Interviewer: The target is CTO1 family protein C17G9.12c from Schizosaccharomyces pombe: MLYIVDFDETITTYDTIHLLAEAVNKPEEWSVISDKYWQEYLAWREALPHSTTLTSYLPLLGGSRYLEEASIKRIEKSQYFSGLSEGALDNIVQLITLRAGFVEFINALVPDLRVSKTIFHVLSVNWSARVIEQTLLHHTDLTADLLCVHANDFDFDTSTNTTNGRILARNASSLLMNSTDKVREFRRIVQTDAVSSPLNVVYIGDSPTDFGCLQISPISILMRSNQKYYDILSRFEDVQLVDISEFPVQKAVPGKKIIYTCSDWCAIQKAFLA

The starting binder is a nanobody: QWQLVESGGGLVQAGGSLRLSCTASGFTFSNYAMGWYRQTAGNEREWVAFIGTAGDTTYADSVKGRFTISRDNAKNTVYLQMNSLKPEDTAVYYCATHRYHGSWSYFDYWGQGTPVTVSS

Predicted structure:
């Protein structure tokens, strides 16, 4: 089994990107950056047409790229994330809680990960691959050799051993900012690992940035972090939402993509590892 | 813990006015942008108005010129003045705090909502 998994609100209980901004502790400077992003996002969101299919919805989500790039450029130009130590980033790990059942699920996988019967990747739009890695290494039996994180990361100034204010792609061809970027990197991961191995592919995510990967993965799981994301998918004519307890479905509705749903990792473990 | 409490909803005739209030607690209110949203049965929540930390405002096209968002940081309160109300404005109104979240920015802190009914 090849697992490709979102981080925020899929592995974690809550979003963690705001913790990165809070670690800098310059809330007035952050609010200027945040206000501009929200103004652009709301204007873009207001202009989106209504969609009745996931297939027609996904290109609309890709239209957010310009405002995501503009926000990253403003952050870099302001130098907001300049001067963070590795220790400051590692302290954020203590503020992160994991979704119920994740530690048990991943620790049950470790024996198969060591012998390459299964493979585990994280695919995230988060800005700190370091925080993702440290969270997983500190809370689970994972070791660095069993884990691959595809995300953004802070770049470091070697002369000060602190962040230099830039956000760079890590284990990805370009910055990961939206659903389209996640689909591109999903395909690169699958081409590398699925061509080398007869593994079946599972994508697990919670939000619209995951919807592209949920459409194209052989096995797709929506972590129910928020009812609004479930409701969006439930209205699409080309989607069938099925509780993970019914895995594997033997009788799919023609023309519909099956997306399994669950509220925690205990349900996934019961369905896949029982 | 963060809390948002809306008030001021009610029944009003078309052409009338209402003023909604939302009082925040549990966080430094002046550091966060605020917004108003509305929802009718069977539909997703619709953005109505935004106010930034510096007081800059933005409105959905459907309410421009009729609604005014404002904030009083001393009272931890955001307001929505709704004038020239139409039956189409009938909804449950929610205030929300806005937080930067990267590529899909949704804040997770909403009030419980205050219902507004505009009769023809």
């Amino acid at each position: 089994m090849l697992y490709i998994v979102d981080f925020d609100e899929t592995i974690t209980t809550y979003d963690t990107i705001h913790l990165l901004a809070e670690a800098v502790n310059k809330p007035e400077e952050w609010s200027v950056i945040s206000d501009k992003y929200w103004q652009e996002y709301l204007a873009w969101r207001e202009a989106l047409p209504h969609s009745t299919t996931l297939t027609s919805y996904l290109p609309l989500l890709g239209g957010s790229r310009y405002l995501e790039e503009a926000s990253i450029k403003r952050i870099e130009k302001s130098q907001y994330f300049s001067g963070l130590s590795e220790g400051a980033l590692d302290n954020i790990v203590q503020l992160i809680t994991l979704r119920a059942g994740f530690v048990e699920f991943i620790n049950a996988l470790v024996p198969d990960l060591r012998v390459s019967k299964t493979i585990f990747h994280v695919l995230s739009v988060n800005w700190s691959a370091r925080v993702i890695e440290q969270t997983l290494l500190h809370h689970t039996d994972l070791t660095a050799d069993l884990l691959c994180v595809h995300a953004n990361d802070f770049d470091f100034d070697t002369s000060t051993n602190t962040t230099n204010g830039r956000i760079l792609a890590r284990n990805a061809s370009s910055l990961l900012m939206n659903s389209t970027d996640k689909v591109r990197e999903f395909r690169r991961i699958v081409q590398t690992d699925a061509v080398s191995s007869p593994l079946n592919v599972v994508y697990i995510g919670d939000s619209p940035t995951d919807f592209g990967c949920l459409q194209i993965s052989p096995i797709s799981i929506l972590m129910r972090s928020n009812q609004k994301y479930y409701d969006i998918l439930s209205r699409f004519e080309d989607v069938q939402l099925v509780d993970i307890s019914e895995f594997p479905v033997q009788k799919a509705v023609p023309g519909k993509k099956i997306i399994y749903t669950c509220s925690d990792w205990c349900a996934i473990q019961k369905a896949f590892l029982a | 813990q963060w809390q948002l409490v809306e008030s001021g909803g009610g029944l009003v005739q078309a052409g009338g006015s209402l003023r909604l209030s939302c009082t925040a607690s549990g966080f430094t209110f002046s550091n966060y942008a605020m917004g108003w949203y509305r929802q009718t049965a069977g539909n997703e929540r619709e953005w109505v108005a935004f106010i930034g930390t510096a007081g800059d405002t933005t409105y959905a096209d459907s309410v421009k010129g009729r609604f005014t968002i404002s904030r009083d940081n001393a009272k931890n309160t955001v307001y929505l003045q709704m004038n020239s109300l139409k039956p189409e404005d009938t909804a449950v109104y929610y205030c929300a705090t806005h937080r930067y979240h990267g590529s899909w920015s949704y804040f997770d802190y909403w009030g419980q909502g205050t219902p507004v009914t505009v009769s023809s």

How does it sit?

Designer: All structures and binding effects here come from computation, not measurement. Numbering the nanobody sequentially, its W47 and F50 rest against target L42, and its T53 hydrogen-bonds to target S31 and D35. From CDR3, Y100 enters a pocket formed by target W30, S34, Y37, S71 and W127, while W104 reaches target W44, L61 and P208.

Interviewer: Is the first candidate, Y100→W/W104→E, an upgrade?

Designer: No, more of a predicted sidegrade, so the parent sequence stays. Binder W100 fills the same pocket without tyrosine's hydrogen bond to target S71. Binder E104 trades packing against target W44 and Y229 for a hydrogen bond to the target's T209 backbone.

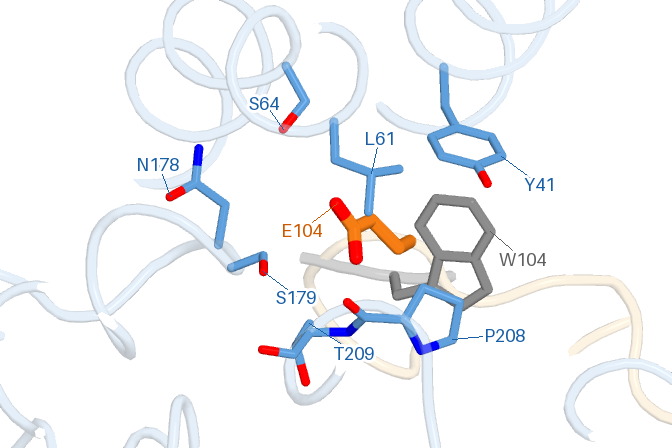
W104→E near target L61, P208 and T209, with the old side chain gray, the new one orange and target residues blue. Only one of the repeated predictions is pictured each time, with dashes for its possible hydrogen bonds; a bond that most other predictions lack is treated as absent in the text.

Interviewer: How does H101→Y/Y106→S change affinity?

Designer: It probably raises it, by prediction, and both mutations are kept. Binder residue 101 leaves target D15 for the aromatic pocket, where tyrosine can both pack and hydrogen-bond to target S71. Binder S106 exchanges packing against target K228 for hydrogen bonds to target E9 and N226. Either could contribute.

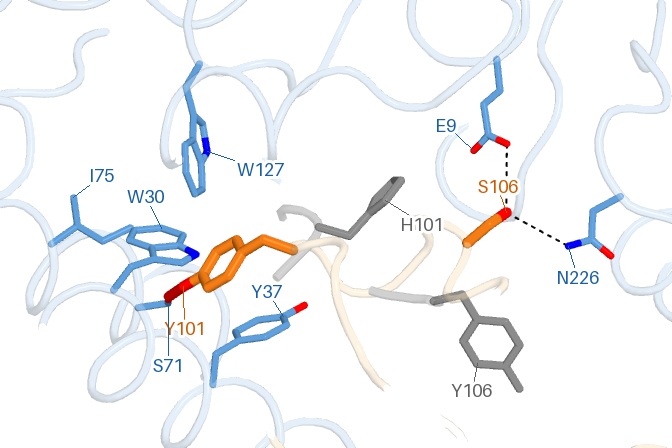
H101→Y/Y106→S with target E9, W30, S71, W127 and N226.

Interviewer: Is binding gained or reduced with G102→V/S103→V/W104→D?

Designer: Neither; predicted binding is about unchanged, and the parent sequence stands. Binder V102 gains packing against target E68, V125 and M177, but V103 loses serine's hydrogen bonds and D104 gives up the patch around target W44. These effects may cancel.

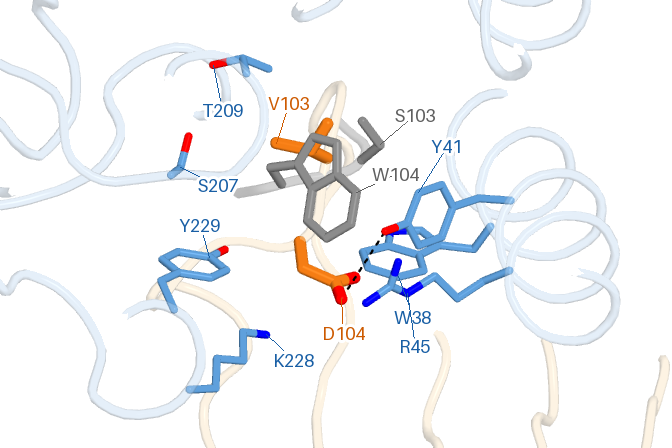
S103→V/W104→D with target Y41, T209 and Y229.

Interviewer: Suppose D56→E/W104→G/S106→Y were present. Would this be a poorer binder?

Designer: No, a better one in the model, and it becomes the parent sequence. The pose shifts: binder Y106 lies against target Y37 and W38, hydrogen-bonding to the former, and binder R99 bonds to target P27 and S31. Binder E56 and G104 hardly reach the target, though flexible glycine may let the loop resettle.

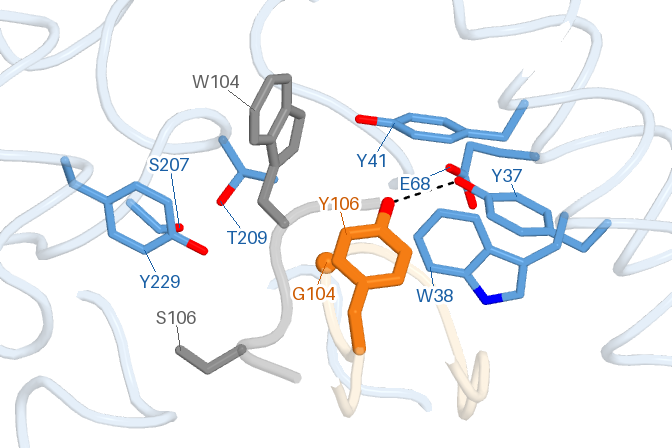
W104→G/S106→Y with target Y37, W38 and T209.

Interviewer: Is Y100→G/G102→A/S105→K an upgrade?

Designer: No, a predicted downgrade, so it is dropped. The binder shifts, its K105 forming salt bridges with target E9 and D206 and its A102 backbone bonding to target Y37. However, G100 has no ring to fill the pocket, which plausibly outweighs those gains.

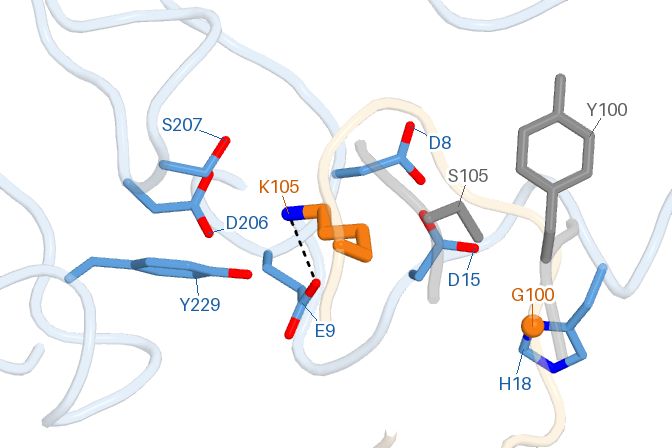
Y100→G/S105→K near target E9, D15 and D206, with the old binder laid onto the new pose.

Interviewer: What does A33→Y/S103→L do to affinity?

Designer: It is expected to lower it sharply, and neither mutation is kept. In the parent sequence, A33 grazes target D35, and S103 hydrogen-bonds to target E68 beside V125 and M177. Larger side chains might crowd these sites, but the candidate cannot be placed reliably, so contacts cannot settle the cause.

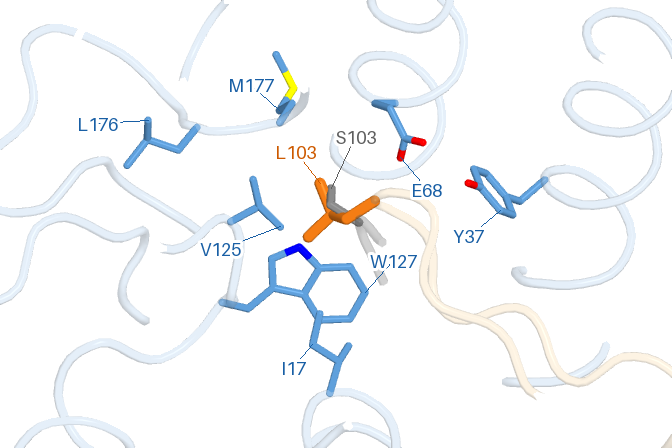
S103→L with target E68, V125, W127 and M177.

Interviewer: Is binding gained or reduced with G35→A/E56→D/D61→K?

Designer: Slightly gained, in the prediction, and all three carry forward. Binder K61 keeps a backbone hydrogen bond to target E46 while removing a negative charge beside it, which may ease repulsion. Binder A35 makes no lasting contact, and residue 56 still only brushes target Q39.

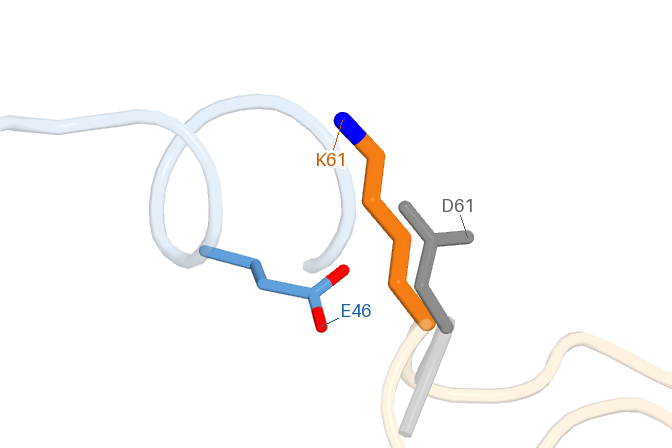
D61→K beside target E46.

Interviewer: With N31→K/R99→Q, would this become a poorer binder?

Designer: No, it is modelled as about as good as before, and the parent sequence stays. Both binder positions lose hydrogen bonds to target S31, and Q99 also loses the bond to target P27. These bonds may be dispensable, or offset by new contacts from binder Y101 and S103.

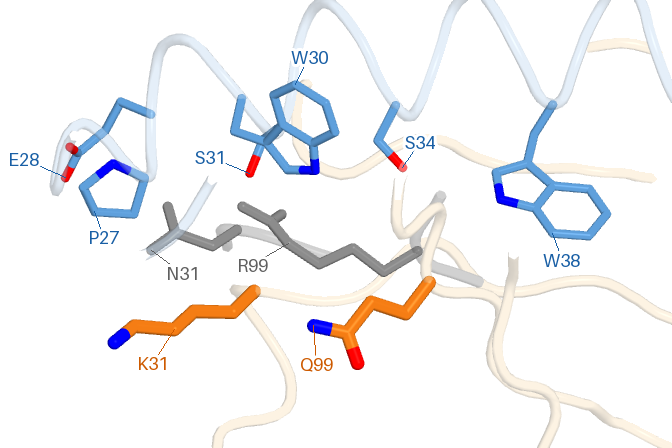
N31→K/R99→Q with target P27, S31, S34 and W38.

Interviewer: Is A35→G/S103→P an upgrade?

Designer: Yes, a predicted upgrade, giving a new parent sequence. Binder P103 gives up a hydrogen bond to the target's M177 backbone and nestles against target E68, V125 and W127. Its compact ring may suit this partly hydrophobic patch and stiffen the loop. Binder residue 35 still has no stable contact.

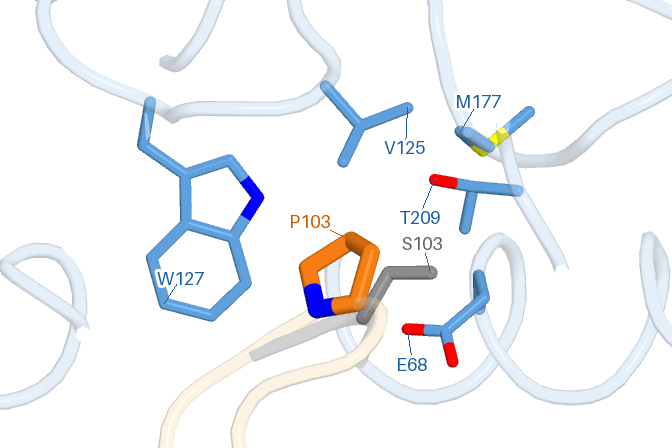
S103→P with target E68, V125, W127 and M177.

Interviewer: How does G35→A/G104→N change affinity?

Designer: It lowers predicted affinity, so the candidate is set aside. Binder N104 adds hydrogen bonds to target S207 and T209, yet the pose moves, and binder N31, K61 and R99 each lose one. Since A35 also appears in an improved candidate, losing glycine at 104 is the likelier cause.

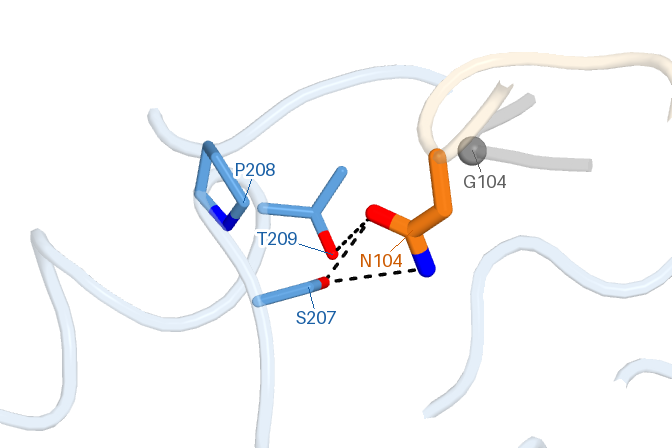
G104→N with target S207, P208 and T209.

Interviewer: Is binding gained or reduced with F50→S/Y59→N/Y100→M?

Designer: Greatly reduced, as computed, and the parent sequence stands. Binder S50 scarcely reaches target W38, Q39 and L42, which phenylalanine covers. Binder M100 loses target W30, S71 and W127, so two packing sites suffer together. Binder residue 59 has no steady contact either way.

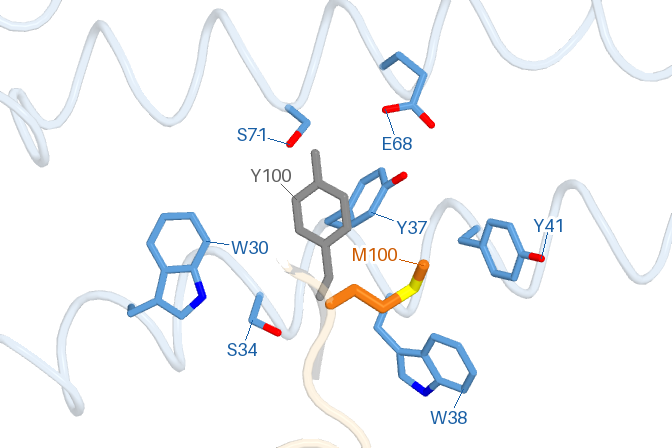
Y100→M with target W30, Y37, W38, Y41 and S71.

Interviewer: Suppose D56→N/Y100→M/F107→Q were present. Would the binder be poorer?

Designer: Yes, far poorer by prediction, so nothing is kept. Binder M100 stays in the pocket but lacks tyrosine's hydrogen bonds to target E68 and S71, while binder Q107 loses the packing against target D15 and H18. A new bond from binder N56 to target Q39 apparently cannot compensate.

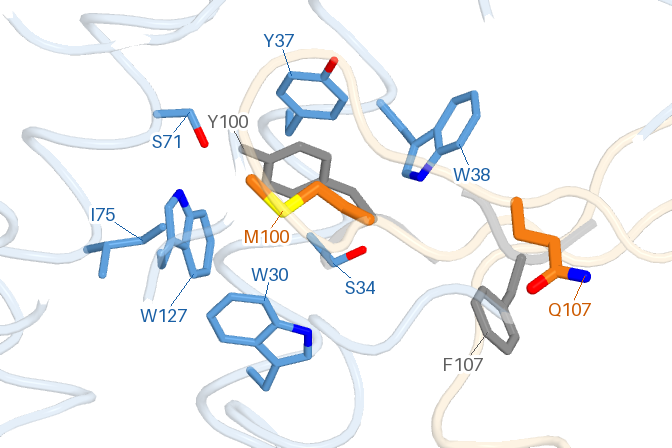
Y100→M/F107→Q with target W30, Y37, S71 and W127.

Interviewer: Is G35→S/Y106→H/F107→Y an upgrade?

Designer: No, a modelled downgrade, and it is dropped. Binder H106 adds packing against target Y41, Y107 adds hydrogen bonds to target D15 and H18, and S35 grazes target L42. Those contacts don't explain the decline, but binder Y100 losing its hold on target S71 and W127 might.

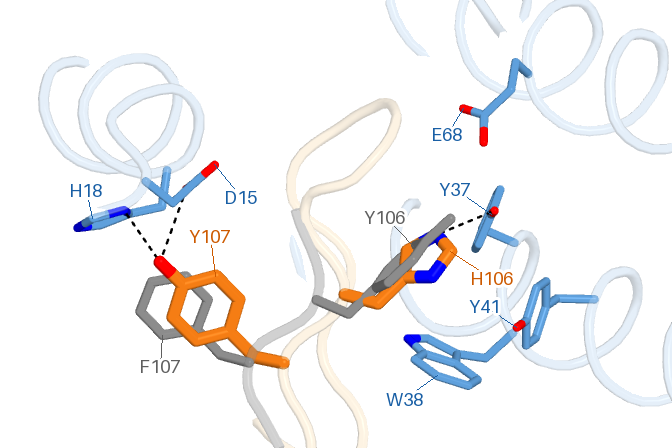
Y106→H/F107→Y with target D15, H18, Y37 and Y41.

Interviewer: How does Y101→W/P103→S affect affinity?

Designer: It is expected to lower it, leaving the parent sequence in place. Binder W101 keeps target H18, A21 and W30 and adds E22, while binder S103 bonds to the target's V125 backbone. Yet binder Y100 loses target W127, and binder Y106 loses target Y37. The bulkier ring or missing proline may disturb the loop.

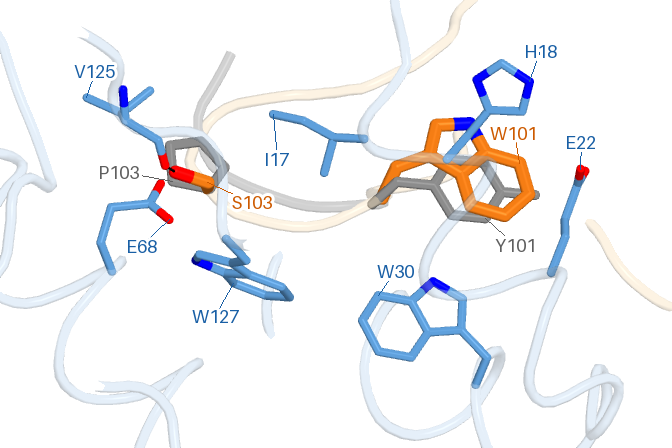
Y101→W/P103→S with target H18, E22, W30 and V125.

Interviewer: Is binding gained or reduced with G35→A/T58→I/K61→D/Y106→H?

Designer: Slightly gained, in the model, and the mutations are kept. Binder I58 settles against target Q39 and L42, adding hydrophobic contact that threonine lacks. Binder H106 preserves the hydrogen bond to target Y37 and also reaches Y41. These may outweigh binder D61 losing the backbone bond to target E46. Binder A35 still makes no lasting contact.

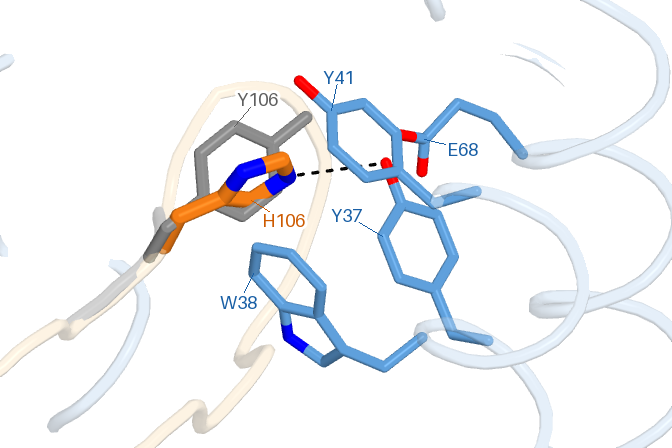
Y106→H with target Y37, W38 and Y41.

Interviewer: Which design comes out best overall?

Designer: That last candidate, with a confident modelled interface and far better predicted binding than the start: QWQLVESGGGLVQAGGSLRLSCTASGFTFSNYAMAWYRQTAGNEREWVAFIGTAGDTIYADSVKGRFTISRDNAKNTVYLQMNSLKPEDTAVYYCATHRYYGPGSHFDYWGQGTPVTVSS

Its net mutations are G35→A/T58→I/H101→Y/S103→P/W104→G/Y106→H.

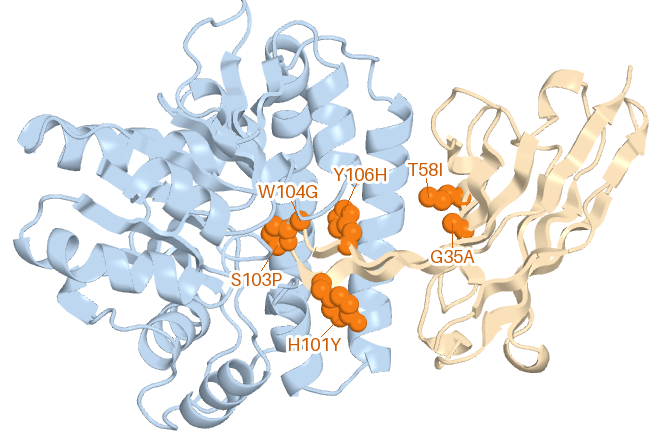
The final complex, with the target pale blue, the binder pale orange and side chains differing from the start as orange spheres.

Interviewer: What does this target want from a binder?

Designer: The predictions favor tyrosine at binder position 100, packing among target W30, Y37 and W127 and hydrogen-bonding to target E68 and S71. Tryptophan seems tolerated there in the starting design. Around it they favor aromatic Y101 and F107 beside target H18, compact P103 against target V125, flexible G104, and a hydrogen-bonding ring at 106 for target Y37. Hydrophobic binder W47, F50 and I58 cover a second patch around target L42, with polar T53 bonding to target D35.

Because the mutations come in groups, individual roles remain inferences. Still, the predictions argue against removing the binder's rings at 50, 100 or 107, enlarging 33 and 103 together, or adding polar contacts at the cost of the pocket and the pose.